Side-chain swaps in a minibinder against a bacterial RidA family protein

The target was a RidA family protein from bacteria.

Target sequence: MKEVILTDRAQQPGSMPYSQAIKVGNTVYVAGQGPFEPDTGMCKDDTLKYQARRTLENVKAILEAAGAKMSDIVKVTVFLGTGADFNEFNEYYKEYFSAPYPARAITGVSQGFLVQMDAIAVIEDRKD

Starting binder sequence: LIGELDEIEREARKFVNKFSRRLVLRLDIMRKIIALKEEIKRRGLENDPEAREKIERKKKELIYMANRLIANATEEEQYYARRLIKLVREFPN

Predicted starting complex, target first:
Amino acid sequence: MKEVILTDRAQQPGSMPYSQAIKVGNTVYVAGQGPFEPDTGMCKDDTLKYQARRTLENVKAILEAAGAKMSDIVKVTVFLGTGADFNEFNEYYKEYFSAPYPARAITGVSQGFLVQMDAIAVIEDRKD
Amino acid sequence: LIGELDEIEREARKFVNKFSRRLVLRLDIMRKIIALKEEIKRRGLENDPEAREKIERKKKELIYMANRLIANATEEEQYYARRLIKLVREFPN
């Protein structure tokens, strides 16, 4: 049974044909997130630092709404825009992850901003 | 072009809601793009490939943000966001 995840802490889909995330059992599929502020939908800063962190915070917020954590992520796809330095991106990315890291693919985005990211998370039982 | 942006702002402010405030933020981005193009021209860089690509990226990003606004707007509100998108597309790099 698919559960639609919707939080006001990420950009609203509105009439667009997609969900912020879908949860099936303990698996959460997060739609591609960009560096856009939850309330205004604005990308406030041209730097990779801001855009990477904003994108990662949007993924985090959606996961939290689904009852998941960033450490539950098993797979990501990262889309880097023209001019986004790969090594610099990794510095900001690693602020949100620790070993073992998620499986990752990286490719390009052509819509003017520097970072887009999706994620798949699997929620496991947590010990105290 | 600035006058057209000012007209859109005046009309949209009649809604007195989140849409109007969010549209104004996007109109301000277009004003900044216009200013950037003027600066590029003053520096003699109109034909520089990197300068033209910078304008193109900012136009694409603004169109993306405006389309997202449309997705959350009434038909009447959408009219003004679509006017902005048209102006952005017609603005030369």

All structures, and all gains, losses and unchanged results, were estimated by computation rather than measured.

Step 1 combined E61L and Y64I in the binder's third helix. E61 had rested against target C43 and G112 and shared a backbone hydrogen bond with Q111, with its negative charge near that of D46. Y64 had lain against target F36, Q111 and F113. The predicted effect was strongly negative, and the starting design remained the parent. The variant could not be placed reliably on the target. Losing an aromatic ring beside the phenylalanines was a plausible cause, but the swaps were not separated.

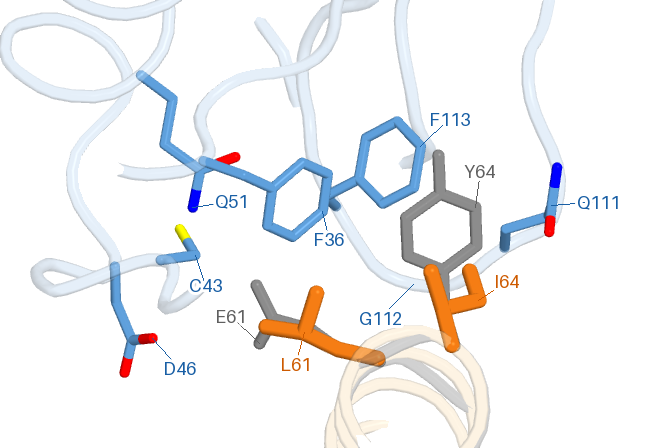
E61L and Y64I laid onto the parent's pose near target F36, C43, D46 and F113, with old side chains gray, new ones orange and target residues blue. The close-ups each come from a single predicted structure, whose polar contacts are dashed; a bond that most other predictions lack is treated as absent in the text.

Step 2 paired R26Q in the second helix with Y64A in the third. R26 had hydrogen-bonded to the backbone of target T40 and leaned on M42, while Y64 had covered target F36, Q111 and F113. Predicted affinity fell steeply, and the pair was dropped. No dependable bound structure emerged. Alanine leaves most of a tyrosine's space empty, and glutamine lacks arginine's reach and charge, so either swap could have contributed.

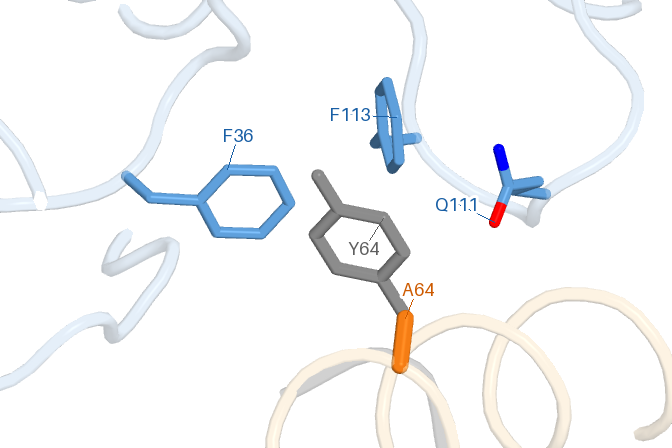
Y64A laid onto the parent's pose, with target F36, Q111 and F113.

Step 3 changed neighbors on the third helix, with K60I and E61F. K60 had only grazed target S110, Q111 and G112, whereas E61 had sat against target C43 and G112. The combination was computed to be highly unfavorable and was not kept. The binding arrangement became uncertain. Phenylalanine removed the like charge near target D46 but may have been too bulky there, and a cost from K60I could not be excluded.

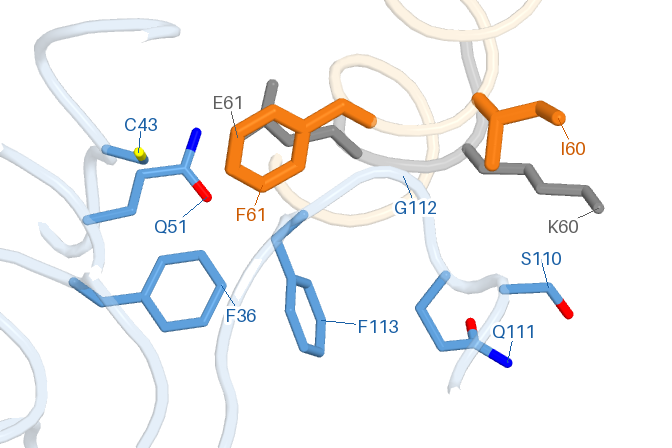
K60I and E61F, with target residues including C43, S110, Q111 and G112.

Step 4 made K58Q and A71K, both in the third helix. K58 had formed a salt bridge with target D46. A71 had touched target M16 and used its backbone to hydrogen-bond with S15. These swaps were expected to reduce affinity greatly, so the parent stayed. No trustworthy complex was available to inspect. Neutral glutamine cannot form the salt bridge, and a long lysine may have crowded the target loop, but their shares of the loss were unknown.

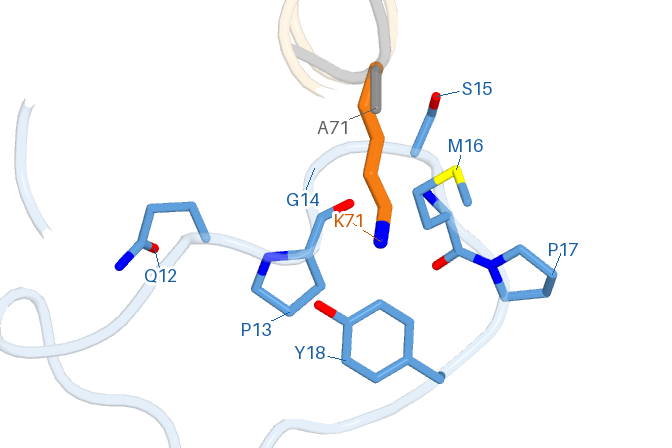
A71K laid onto the parent's pose beside the target stretch from Q12 to Y18.

Step 5 was R26M alone, replacing the second-helix arginine that reached target M42 and the backbone of T40. The swap was predicted to be harmful and was set aside. Methionine kept the M42 contact but lost the hydrogen bond. Elsewhere, binder R22 lost its salt bridge to target D39, and binder R68 no longer lay against target Q11 and Y18. Binder N72 gained contacts with target G14 and S15. The arginine's polar tip probably helped seat the helix against the D39 and T40 loop.

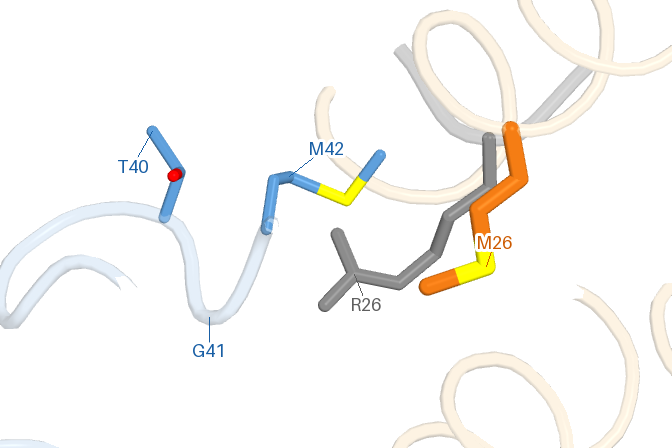
R26M beside target T40, G41 and M42.

Step 6 introduced I29Y in the second helix, where isoleucine had touched target M42. Predicted affinity rose sharply, and this variant became the parent. Tyrosine touched the same methionine and gained no new partner, so the contacts alone did not explain the size of the gain. One possibility was that a broad ring covered M42 better than a branched aliphatic chain, since methionine often interacts well with aromatic faces.

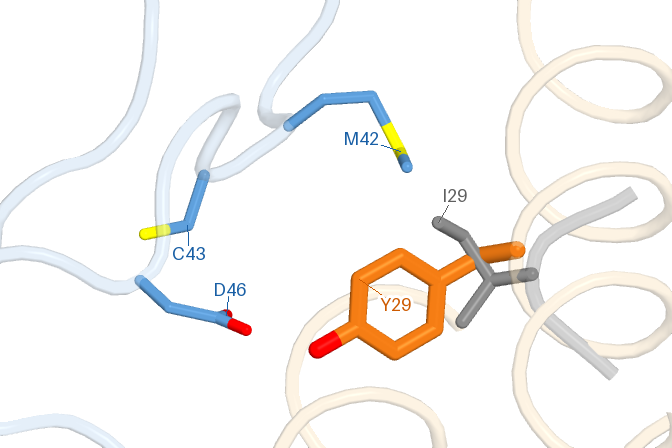
I29Y with target M42, C43 and D46.

Step 7 applied A71S to the parent now carrying Y29. This third-helix alanine had nestled against target M16, with its backbone hydrogen-bonded to S15. The swap was computed to be very unfavorable, and alanine was retained. The variant had no well-defined position on the target, which left the cause unresolved. Serine is only a little larger, but it is polar and less inclined to form a helix, so it may have disturbed the close backbone approach.

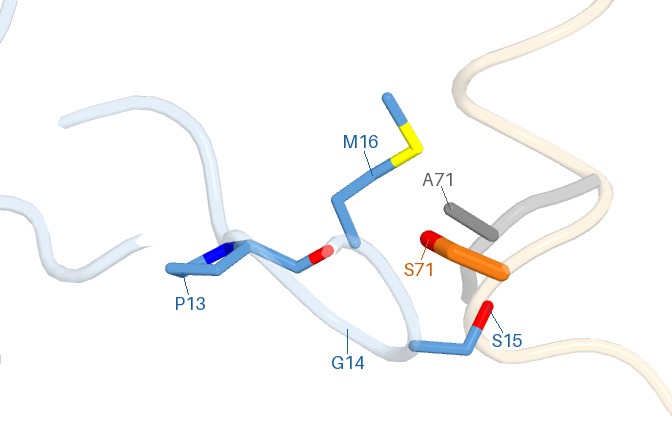
A71S laid onto the parent's pose, with target P13, G14, S15 and M16.

Step 8 tested Y64T, exchanging the third-helix ring that met target F36, Q111 and F113. The predicted effect was large and negative, and the parent was unchanged. No reliable binding mode was found. Unlike the earlier paired swaps, this one isolated position 64. Short, branched threonine probably could not span the nonpolar surface that tyrosine had covered.

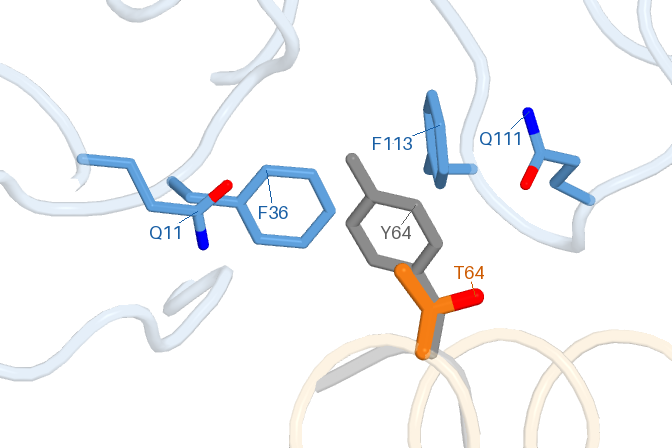
Y64T laid onto the parent's pose among target Q11, F36, Q111 and F113.

Step 9 was R26L, again at the second-helix arginine that bonded to the target T40 backbone and touched M42. Predicted affinity fell a long way, and arginine stayed. Leucine preserved only the M42 contact. Binder R22 lost its salt bridge to target D39, binder M65 its contact with target C43, and binder R68 its hydrogen bond to target Q11. New hydrogen bonds from binder N72 to target S15 did not compensate. As with methionine, nonpolar contact seemed a poor substitute for the bond to T40.

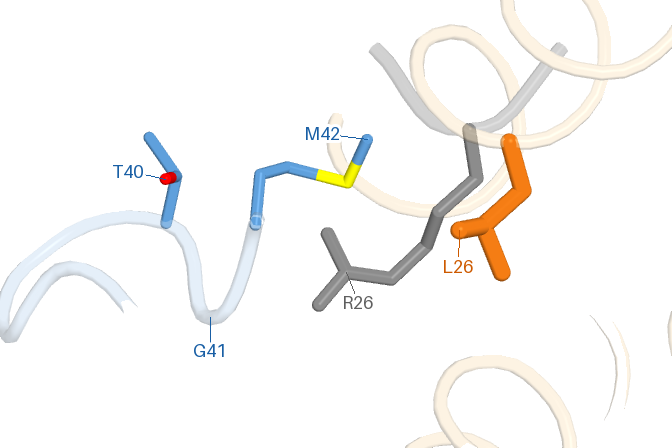
R26L next to target T40, G41 and M42.

Step 10 made Y64M, at the third-helix tyrosine lying across target F36, Q111 and F113. This was predicted to be severely harmful and was not carried forward. The complex could not be modelled with confidence. Methionine is long and hydrophobic, so its result, alongside those with isoleucine, alanine and threonine, suggested that the site called for the flat, rigid shape of a ring.

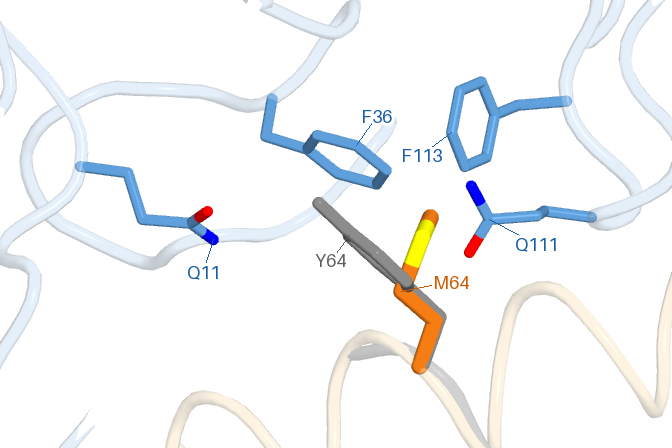
Y64M laid onto the parent's pose, with target Q11, F36, Q111 and F113.

Step 11 combined E61V and R68W in the third helix. In this parent, E61 had touched target C43, G112 and F113 while lying near the like charge of D46. R68 had rested on and hydrogen-bonded to target Q11 and Y18, and had also bonded to the Q12 backbone. The pair was expected to enhance affinity, and both swaps joined Y29 in a new parent.

V61 kept contact with target G112 and F113. W68 retained the Q11 contact and the Q12 backbone bond, left Y18, and reached target T40 and G41. Binder K18 gained a salt bridge to target D39 and binder K60 settled against target Q111, although binder N72 lost a hydrogen bond to the target Q12 backbone. Relief of charge repulsion and a ring bridging separate target loops were both plausible benefits, but neither swap was tested alone.

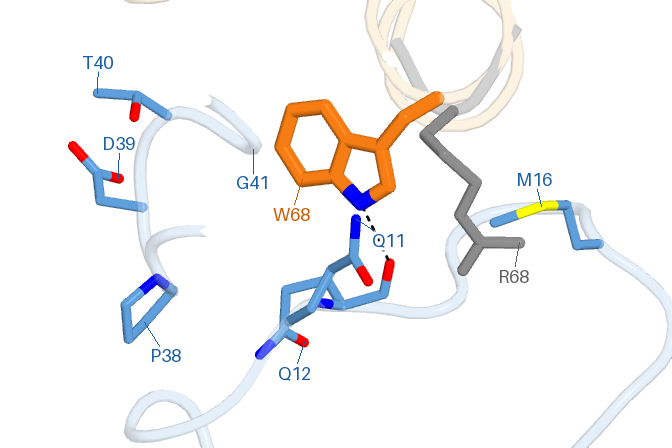
R68W with target residues including Q11, Q12, T40 and G41.

Step 12 introduced N72D in the third helix, where asparagine had only brushed target Q12, P13 and G14. The predicted effect was negative, and the swap was discarded. Aspartate touched target G14 and hydrogen-bonded to both the backbone and the side chain of S15. However, binder A71 lost its bond to the S15 backbone, and binder K18 lost its salt bridge to target D39. The carboxylate may have competed for a loop that was already well held, while paying a cost for leaving water.

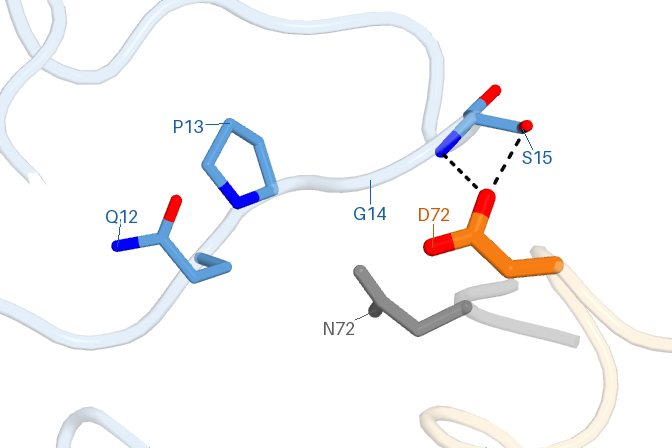
N72D alongside target Q12, P13, G14 and S15.

Step 13 was W68Y, at the third-helix tryptophan that touched target Q11, T40 and G41 and bonded to the Q12 backbone. Predicted affinity was essentially unchanged, and the parent kept W68. Tyrosine lay against target Q11, Q12, M16 and Y18 and hydrogen-bonded to Y18, while binder N72 regained its bond to the target Q12 backbone. The rings apparently found different contacts of similar worth.

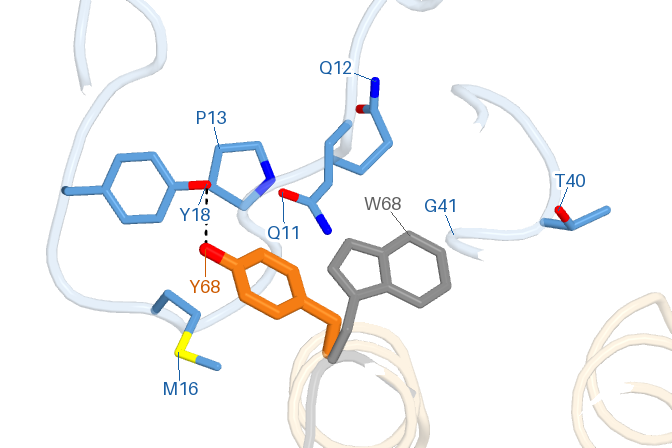
W68Y among target residues including Q11, Q12, M16, Y18 and T40.

Step 14 paired M65H with A71Y in the third helix. M65 had fitted against target F36, M42 and C43, and A71 against target S15 and M16. The pair was computed to be strongly unfavorable and was dropped. Histidine kept methionine's partners, adding target F113 and a hydrogen bond to the C43 backbone. Tyrosine kept alanine's interactions and also pressed against S15, while binder K60 lost touch with target Q111. These contacts did not explain so large a loss. Burying a polar histidine or crowding the loop with tyrosine might have been responsible.

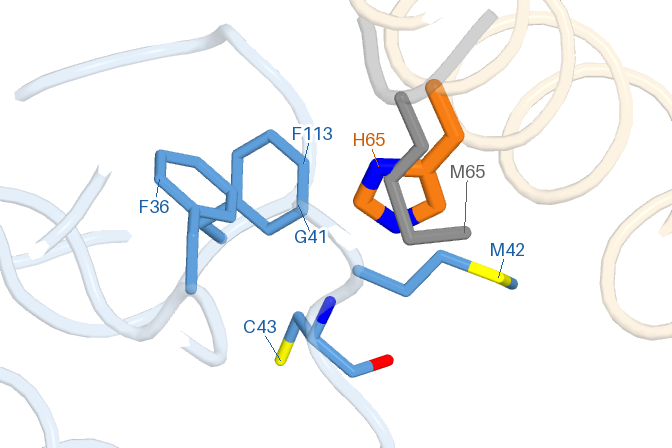
M65H with target F36, G41, M42, C43 and F113.

Step 15 made I2L in the first helix and N72L in the third. I2 had no lasting contact with the target, and N72 had skimmed target Q12, P13 and G14. The swaps were predicted to be harmless but no real help, so the parent stood. L2 likewise found no steady partner, and L72 touched target G14. Both positions seemed peripheral enough to accept leucine, which hinted that the earlier loss with N72D had come from aspartate's own chemistry.

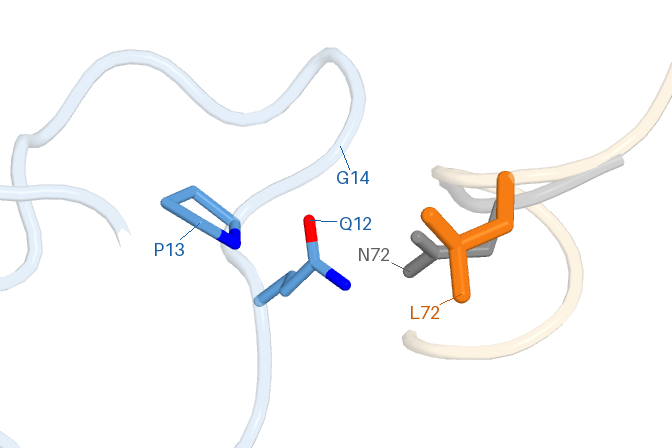
N72L near target Q12, P13 and G14.

Step 16 tested A71I, at the third-helix alanine that touched target M16 and hydrogen-bonded through its backbone to S15. The swap was expected to reduce affinity, and alanine stayed. Isoleucine contacted target G14, S15 and M16, but the hydrogen bonds to S15 disappeared. Its branched bulk probably held the loop away from the binder's backbone.

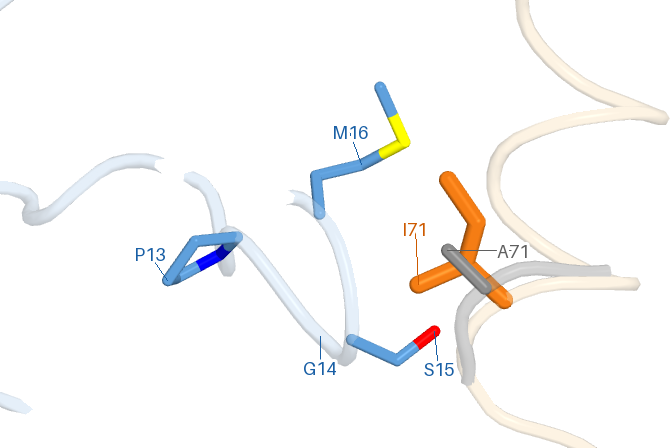
A71I beside target P13, G14, S15 and M16.

The best design overall was the parent from step 11, carrying I29Y, E61V and R68W. Its predicted affinity was far above that of the starting design, and its interface was modelled with confidence.

Final binder sequence: LIGELDEIEREARKFVNKFSRRLVLRLDYMRKIIALKEEIKRRGLENDPEAREKIERKKKVLIYMANWLIANATEEEQYYARRLIKLVREFPN

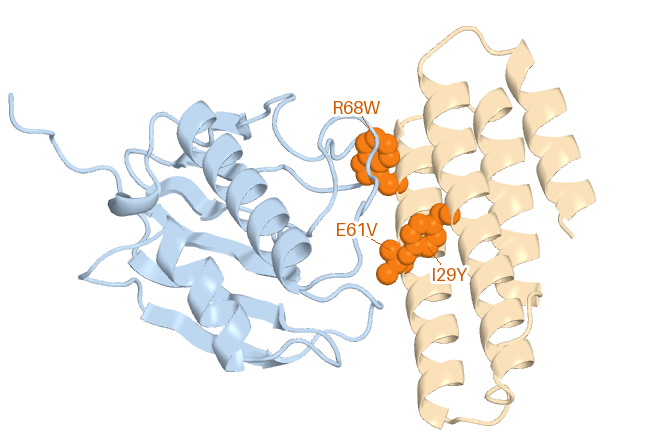
The whole final complex, with the target pale blue, the binder pale orange and the side chains from I29Y, E61V and R68W as orange spheres.

Overall, the predictions favored a binder whose second and third helices covered the target's F36, M42 and F113 with aromatic and nonpolar side chains. Binder Y29 against target M42 gave the clearest gain, and Y64 against the phenylalanines tolerated none of the nonaromatic replacements tried. Binder M65 contacted the same patch, though it was changed only in a pair. Compact, uncharged valine at binder position 61 was favored in combination with tryptophan at 68, where tyrosine served about equally well.

Around that center, the predictions favored arginine at binder position 26, bonded to the target T40 backbone, and alanine at 71, whose backbone met target S15. Salt bridges from binder K18 and R22 to target D39, and from binder K58 to target D46, were also part of the modelled interface, though none was tested alone. The predictions argued against purely nonpolar side chains at 26, loss of the ring at 64, larger or more polar residues at 71 and aspartate at 72, even where such swaps added contacts.